# Antibody Fv design against YhbY

The site on the ribosome assembly RNA-binding protein YhbY poses a problem of mixed chemistry. Two helices mingle small hydrophobic groups with acidic side chains, while the nearby C-terminal tail is rich in arginine and lysine. A binder had to accommodate both kinds of charge and cover the nonpolar surface among them.

Target sequence: MSSLSPKEKRRLADSVQQEAPHVHVGKRGLCSEVLDEIDRQLEAREVIKVRILKSALQVENCDRKTLAKKLAEAVGAEILDIRGLTAVLYRKRRLYKR

Starting Fv: VH: QVQLQESGPGLVKPSETLSLTCTVSGGSVSDLVYFWGWIRQPPGKGLEWIGSIRSGSKGKYNPSLKSRVTISVDTSKNQFSLKMNSMTAADTAVYYCARAKPPQGSSSGSYHLLDFDYWGQGTLVTVSS VL: QSALTQPPSVSGAPGQRVAISCTGSSANIGDGAAVHWYQQLPRTAPKLLIYGNDKRASGVPDRFSGSQSGTSASLVITGLQPEDEADYFCQSYDHSLDANVFGTGTKVTVL

Modelled complex:
């Protein structure tokens, strides 16, 4: 269950709209190294843009929405937006790091 | 439905190494959504998190135990294991293996908090001469 | 010196309400870390009861509810049943200890 309102989701997604992707998921697909990098970026930024390359979809044999859901579930993140091959993930940091 | 079963010795001598294995059935230790953890409970006392691991990653351990604990995954046998060096009488406890996920949703506040949804039945390990 | 403190015991008659506190600090619950609750029936493994402060695990009756406020959390059992007699543990994450931490445990006795 999300604690964010639709307005809050839109605001957070818009905050990274103009940024380059923070993480790319390529031919290695859903692997521990990619998940560790997504975790580090979420801890640093709370809101990140993940680019899902076509090769990731091929190796995982699934569509972009399915892969984005798997990535988010594995790192405990919420999906704020999926457009094309880009997913915006959100995870609130621990208070002492803010 | 996922089931977990601990196996290993029930008796360990002081200063020796404990080695326990958890066999997973009805699921896969390779599923990267999950963490695989060890928790112990001294007789009549509370629960202590020992550590957890995601397949392919380094384990994360309770800092009070970190210097003498290693958790590892064997994907070919669908198992994960605990090794704990330098056992003492204070380590006598029931040892549980468990499956966990990271917190889901934006309000959880910590990625490292794990919800242990399936547990083994536990195995008593006694440290005695 | 436990990071999460619970009363050692609480009791109630069948049908009554009992509440179990879990007192933490700014290093754990007060930091915004969620609280999970486990039920441990005699001589059995713990079972996840409540996760994410207030969400019931699969198969858990709605007479069990959880809440969090400030540095503390609470588990409430309404309509107490004999089968609810067990030990109950809260859990959170403590950033100062860098560890998953469990509460000291509460024995619920059904009179």
């Amino acid at each position: 269950m999300s604690s964010l309102s639709p307005k809050e989701k839109r605001r957070l997604a818009d905050s990274v709209q103009q940024e380059a992707p923070h993480v790319h998921v390529g031919k290695r697909g859903l692997c521990s190294e990619v998940l560790d990098e997504i975790d580090r970026q979420l801890e640093a930024r709370e809101v990140i843009k993940v680019r899902i390359l076509k090769s990731a979809l091929q190796v995982e044999n699934c569509d972009r929405k399915t892969l984005a859901k798997k990535l988010a579930e594995a790192v405990g993140a919420e999906i704020l937006d999926i457009r094309g091959l880009t997913a915006v993930l959100y995870r609130k940091r621990r208070l002492y790091k803010r | 439905q996922v089931q977990l079963q601990e196996s290993g010795p029930g008796l360990v001598k002081p200063s020796e190494t404990l080695s326990l294995t958890c066999t997973v059935s009805g699921g896969s230790v390779s599923d990267l959504v999950y963490f695989w953890g060890w928790i112990r409970q001294p007789p009549g006392k509370g629960l202590e998190w020992i550590g957890s691991i995601r397949s392919g990653s380094k384990g994360k351990y309770n800092p009070s135990l970190k210097s003498r604990v290693t958790i590892s995954v064997d994907t070919s046998k669908n198992q994960f294991s605990l090794k704990m060096n330098s056992m003492t009488a204070a380590d006598t406890a029931v040892y549980y293996c468990a499956r966990a996920k990271p917190p889901q949703g934006s309000s959880s506040g910590s990625y490292h908090l794990l919800d242990f949804d399936y547990w083994g039945q536990g195995t008593l390990v006694t440290v005695s001469s | 010196q436990s990071a999460l403190t619970q009363p050692p015991s609480v009791s109630g008659a069948p049908g009554q309400r009992v509440a179990i506190s879990c007192t933490g600090s700014s290093a754990n619950i007060g930091d915004g870390a969620a609280v999970h609750w486990y039920q441990q029936l005699p001589r059995t493994a713990p079972k996840l009861l409540i996760y994410g402060n207030d969400k019931r695990a699969s198969g858990v009756p709605d007479r069990f509810s959880g809440s969090q406020s400030g540095t503390s959390a609470s588990l409430v059992i309404t309509g107490l049943q004999p089968e609810d007699e067990a030990d109950y543990f809260c859990q959170s994450y403590d950033h100062s200890l860098d560890a998953n931490v469990f509460g000291t445990g509460t024995k619920v006795t059904v009179l």

All structures and outcomes here are model predictions, with no experiment behind them. HC and LC mark the binder's heavy and light chains, each numbered sequentially rather than by an antibody scheme. Every mutant was made from, and compared with, the best design up to that point, called the working design.

At the start, HC CDR-H1 and CDR-H2 lay against the helices, CDR-H3 stretched from target E73 to the tail, and the LC met target L95 and Y96.

Mutant 1. HC L32F, in CDR-H1, gave a predicted loss. The leucine had nestled against target L30, C31 and L35. Phenylalanine kept L30 but traded the other two for target K70 and A74, suggesting that a flat ring fitted this hydrophobic patch less well than a branched aliphatic group.

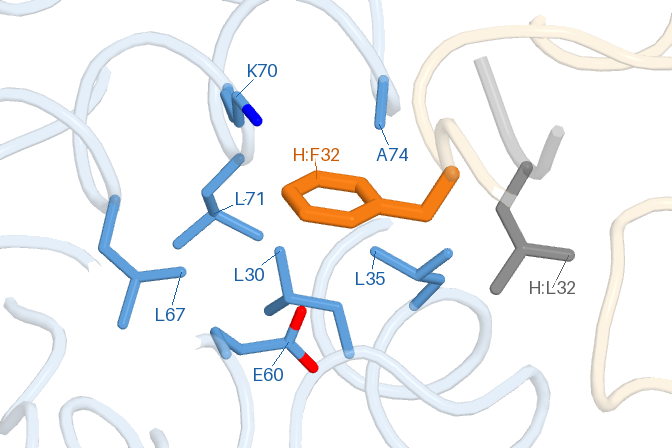
HC L32F near target L30, L35, K70 and A74, with the old side chain gray, the new one orange and target residues blue. These views use one predicted model apiece and draw its polar contacts as dashes; the text goes by what most predictions agree on, which may be fewer bonds.

Mutant 2. HC G56R, in CDR-H2, underperformed badly in silico. The glycine backbone had hydrogen-bonded to target S32, whereas the arginine mutant could not be placed reliably on the target. So close an approach may have left no room for a side chain.

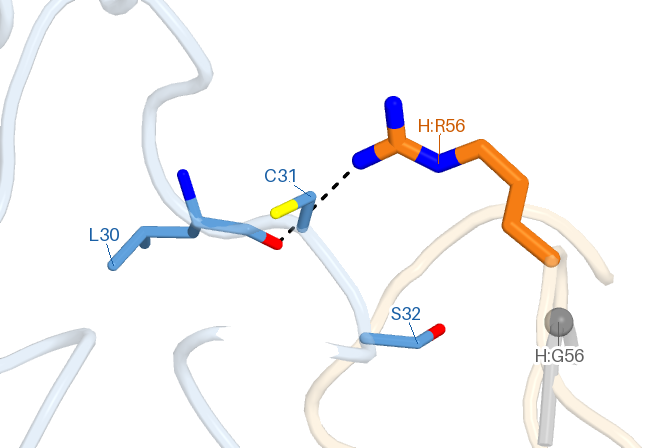
HC G56R with target L30, C31 and S32.

Mutant 3. HC S55D, HC Y111K and LC H95Y together were predicted to bind better. In CDR-H3, HC Y111 had rested on target D39, V75 and R91. Lysine gave up V75 and formed a salt bridge with D39, although it brought positive charge close to R91. In CDR-L3, LC Y95 lay against target R94 where the histidine had met Y96, and LC D31 gained a salt bridge to R94. HC position 55, in CDR-H2, only grazed target S32 before and after. Better charge pairing plausibly helped, but no single edit could be credited. All three were carried into the working design.

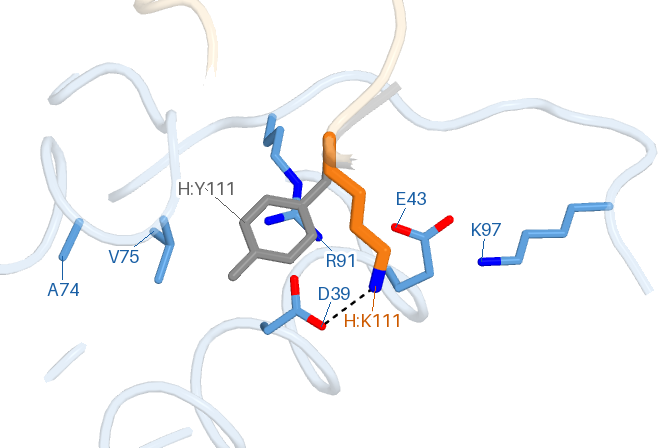
HC Y111K with target D39, E43, V75 and R91.

Mutant 4. For HC L32Y, the predicted effect was strongly negative. Leucine had been in contact with target C31 and L35. Tyrosine held L35, reached target L30 and K70, and hydrogen-bonded to target E60. Like phenylalanine, it lost C31, so the ring again seemed a poor fit, even with a polar bond added.

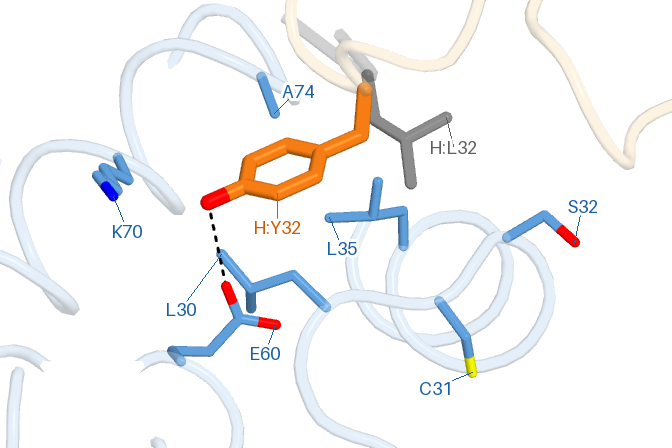
HC L32Y among target L30, C31, L35, E60 and K70.

Mutant 5. Combining HC S57H, Q104N and H112Y made the Fv less likely to bind, by the model. In CDR-H2, HC H57 leaned on target S32 and hydrogen-bonded to D36, both of which serine had only brushed. In CDR-H3, HC Q104 had lain against target E73 and bonded to its backbone, but the shorter asparagine merely skimmed target G76, A77 and E78. HC position 112, in the same loop, had no lasting contact either way. The HC G56 bond to target S32 and the HC K101 salt bridge to target E73 also disappeared. These losses probably outweighed the new contacts, though the edits could not be separated.

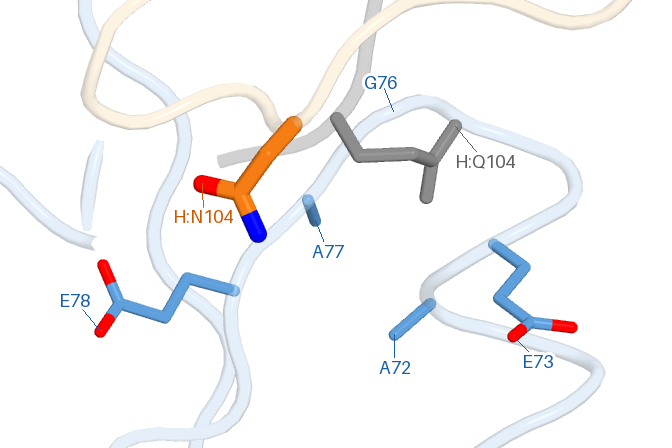
HC Q104N with target E73, G76, A77 and E78.

Mutant 6. HC S106P, in CDR-H3, was predicted to bind worse. Serine had hovered near target S2, S3, L4, E78 and Y90, while proline settled against S2 and S3. Closer contact did not account for a loss, but proline restricts the backbone and lacks an amide hydrogen, which may have disturbed the loop.

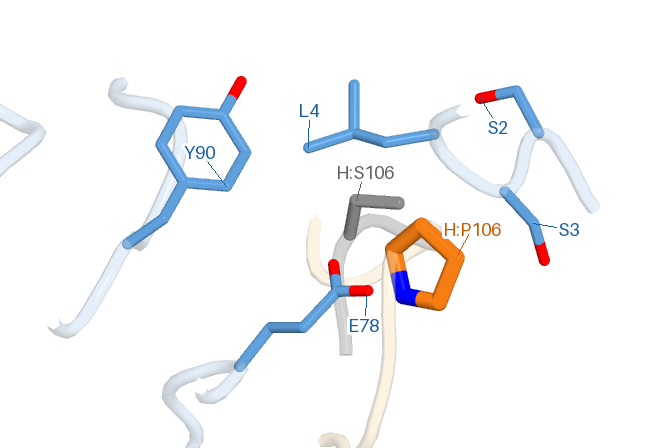
HC S106P near target S2, S3, L4, E78 and Y90.

Mutant 7. HC G56I produced a large predicted loss. The model found no dependable binding arrangement to replace the one in which glycine bonded to target S32. Since a hydrophobic side chain fared like a charged one, bulk or backbone geometry was a likelier cause than charge.

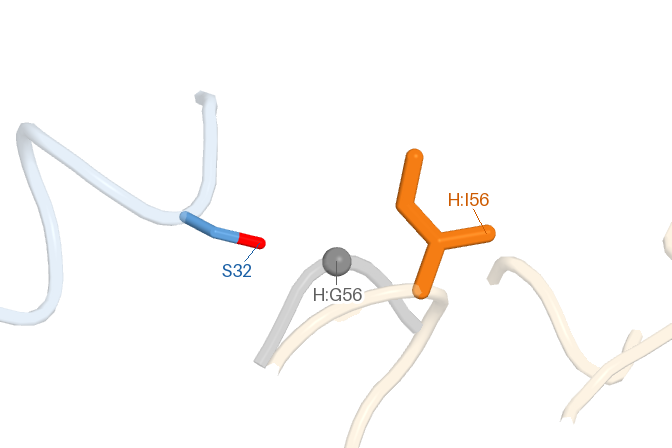
HC G56I beside target S32.

Mutant 8. LC Y95F underperformed in silico. Both rings lay against target R94, so the contacts did not explain the difference made by removing the hydroxyl.

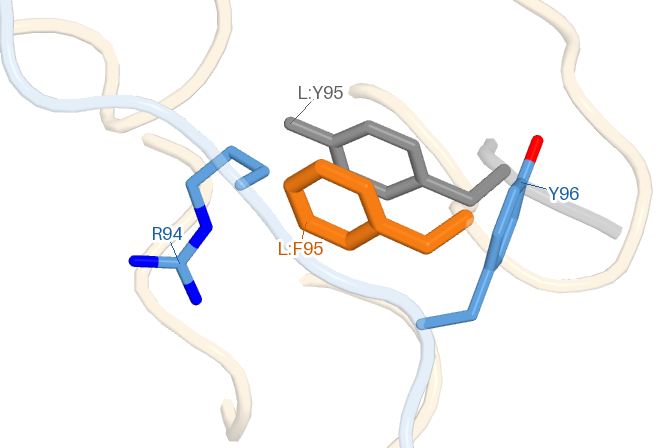
LC Y95F with target R94 and Y96.

Mutant 9. With HC R54F, HC P102K and LC Y95F, the Fv was far less likely to bind, by the model. HC R54, in CDR-H2, had covered target L35 and hydrogen-bonded to the A74 backbone. HC P102, in CDR-H3, had sat on target V75, and LC Y95 on target R94. The mutant had no trustworthy placement. LC Y95F alone had cost less, so the HC edits probably added to the damage, perhaps by removing a hydrogen-bond donor and a compact, rigid contact.

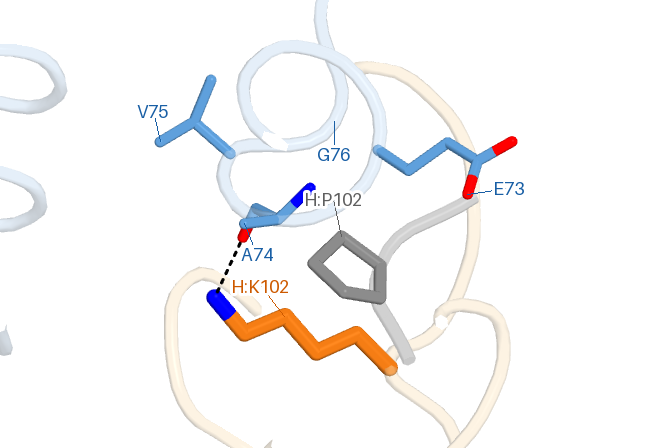
HC P102K near target E73, A74, V75 and G76.

Mutant 10. The CDR-H3 edits HC K101V, P103A and G105F were predicted to bind much worse. HC K101 had paired with target E73, while HC P103 and G105 lay just within reach of target G76. No convincing complex emerged. Loss of the charge pair, a looser loop or crowding by phenylalanine could each have contributed.

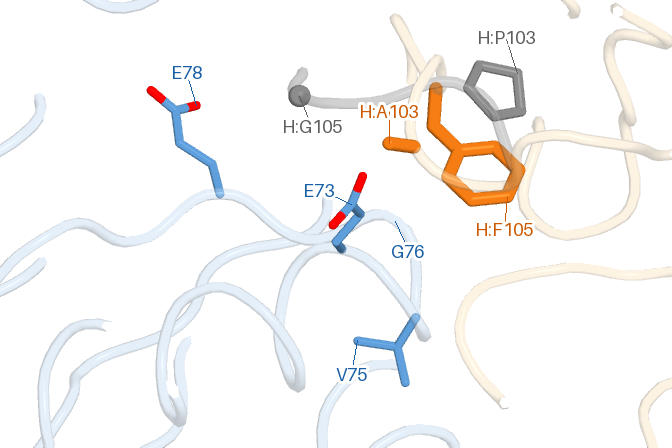
HC G105F and P103A, laid onto the earlier design's pose, with target E73, V75, G76 and E78.

Mutant 11. The predicted effect of LC Y95D was negative. Aspartate replaced the ring's contact on target R94 with a salt bridge, and HC Q104 stopped packing against target E73. An exposed ion pair may have been worth less than covering the arginine, which already had an acidic partner in LC D31.

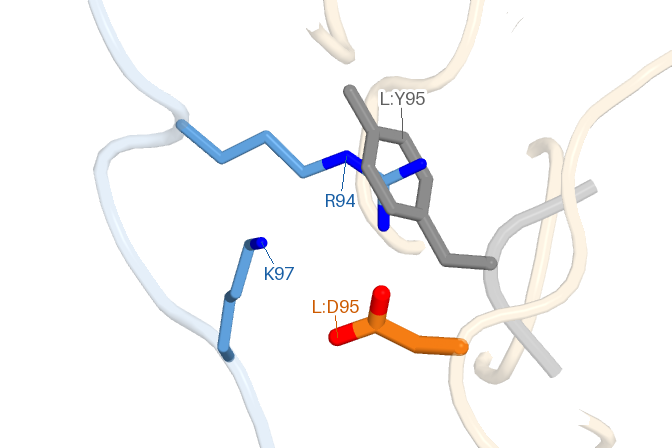
LC Y95D with target R94 and K97.

Mutant 12. HC R54L, HC K111S and LC D31G together underperformed by a wide margin in silico. They removed the side chains that had bonded to the target A74 backbone, D39 and R94, respectively, and the Fv docked in a different way. HC L54 now met target R40 and A44, HC S111 hydrogen-bonded to target E19, H22 and R45, and LC G31, in CDR-L1, grazed target Q18. The polar anchors had probably helped fix the orientation as a group.

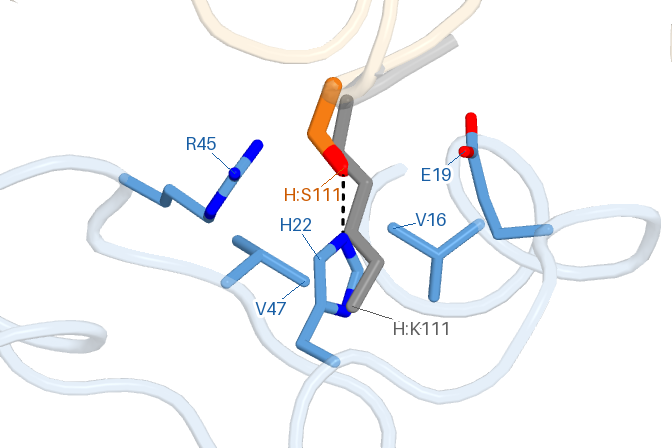
HC K111S, with the old binder laid onto the new pose, near target E19, H22 and R45.

Mutant 13. HC D115Y, near the end of CDR-H3, gave a predicted gain. Neither residue had a persistent target contact, but the Fv shifted. HC V33 came to rest on target K70, and HC P102 and Q104 on target G76. HC Q104 lost its bond to the target E73 backbone, and HC K111 left target D39. The effect appeared indirect, perhaps through a change in how the loop was supported. The edit joined the working design.

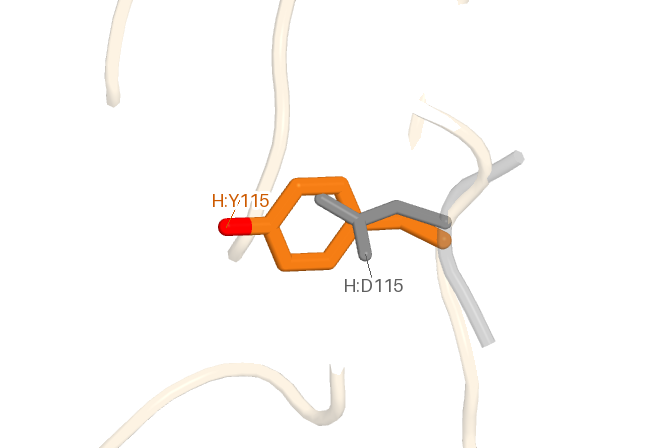
HC D115Y, with no target residue close enough to be drawn.

Mutant 14. HC R54K, S106N and S110K brought a steep predicted loss. HC R54 had bonded to the target A74 backbone. In CDR-H3, HC S106 had lightly touched target G76, R91 and K92, and HC S110 had brushed R91. The model could not settle on a bound structure. Lysine may have been a poor substitute for arginine's hydrogen bonding, or the added charge may have been repelled by the basic tail; the grouped edits left this open.

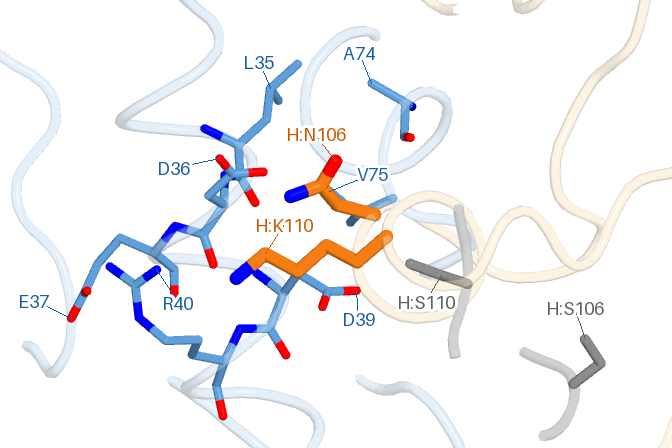
HC S106N and S110K, laid onto the earlier design's pose, with target L35, D36, D39, R40 and V75.

Mutant 15. LC G30W, in CDR-L1, left predicted binding about the same. Glycine had skimmed target L95 and Y96, whereas tryptophan lay on target R94. The LC S26 backbone gained a bond to R94, but LC D31 switched its salt bridge from R94 to target K92 and lost its backbone pairing with target L95. Gains and losses seemed to cancel, and the edit was not kept.

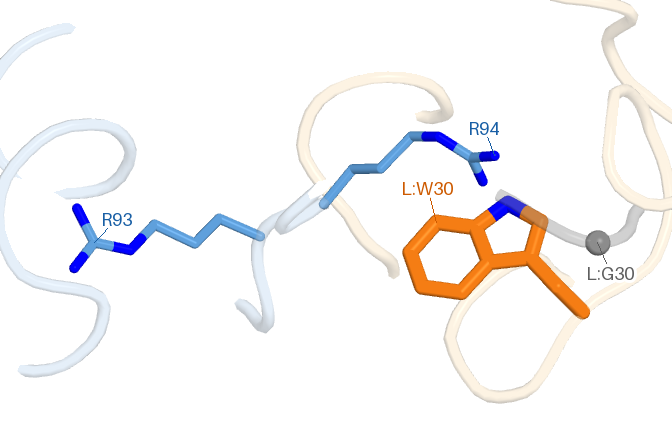
LC G30W with target R93 and R94.

Mutant 16. For LC Y95L, the predicted effect was roughly neutral. Leucine retained tyrosine's contact with target R94 and added target Y96, which LC A27 and S96 also reached. Backbone bonds from HC S108 to target K92 and from LC D31 to target L95 were lost, possibly offsetting the extra packing. Tyrosine stayed.

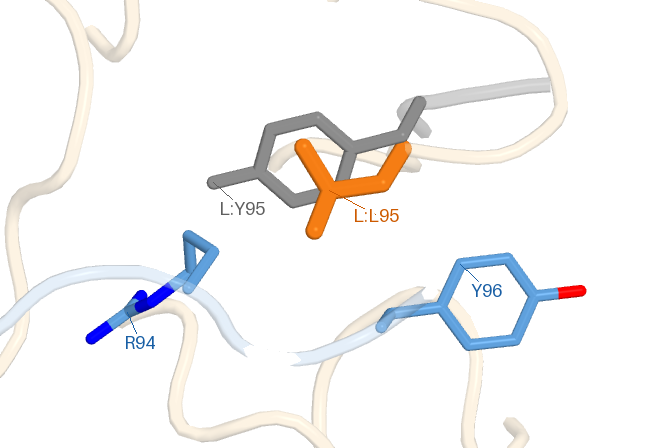
LC Y95L with target R94 and Y96.

Mutant 17. LC Y95W performed about as well as the working design in silico. Tryptophan covered target R94 as tyrosine had, and the same backbone bonds were lost as with leucine. The larger ring offered no evident advantage and was not adopted.

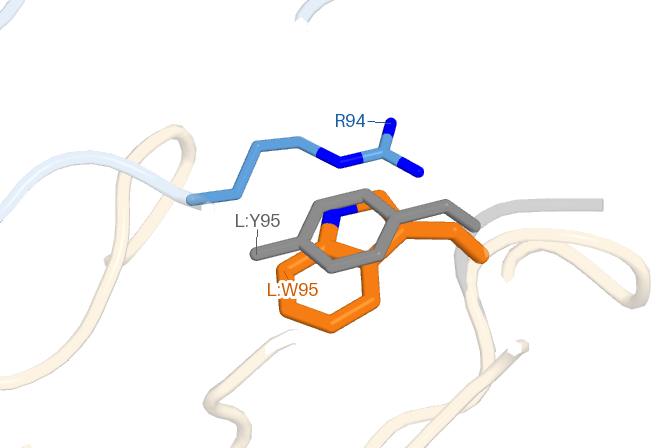
LC Y95W beside target R94.

The best design overall was mutant 13, carrying HC S55D, Y111K and D115Y with LC H95Y. It was predicted to bind far better than the starting Fv, and its interface was modelled with confidence.

Final Fv: VH: QVQLQESGPGLVKPSETLSLTCTVSGGSVSDLVYFWGWIRQPPGKGLEWIGSIRDGSKGKYNPSLKSRVTISVDTSKNQFSLKMNSMTAADTAVYYCARAKPPQGSSSGSKHLLYFDYWGQGTLVTVSS VL: QSALTQPPSVSGAPGQRVAISCTGSSANIGDGAAVHWYQQLPRTAPKLLIYGNDKRASGVPDRFSGSQSGTSASLVITGLQPEDEADYFCQSYDYSLDANVFGTGTKVTVL

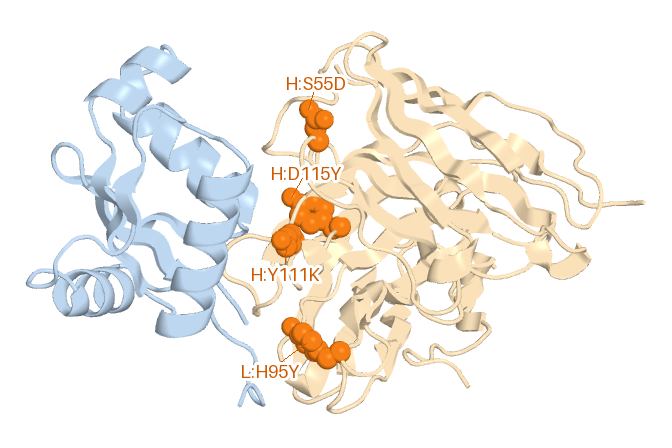
The final complex, with the target pale blue, the binder pale orange and side chains that differ from the start as orange spheres.

On the helices, the predictions favored leucine at HC 32 against target C31 and L35, and glycine at HC 56 near target S32. Positive side chains supplied polar anchors: HC R54 to the target A74 backbone, HC K101 to target E73, and HC K111 to an aspartate, finally target D36. Their individual worth remained uncertain because they were only edited in groups. HC P102, Q104 and G105 fitted closely around target G76, and the shape of CDR-H3 seemed to matter, since tyrosine at HC 115 improved the prediction without a steady contact.

On the basic tail, the favored designs paired LC D31 with target R94 and made backbone bonds to target K92 and L95. LC 95 suited a sizeable uncharged side chain over R94. Tyrosine, leucine and tryptophan were comparable in the later design, although phenylalanine had fallen short in the earlier one.

The predictions argued against aromatic rings at HC 32, large side chains at HC 56, proline at HC 106, aspartate at LC 95, and removing several polar anchors at once.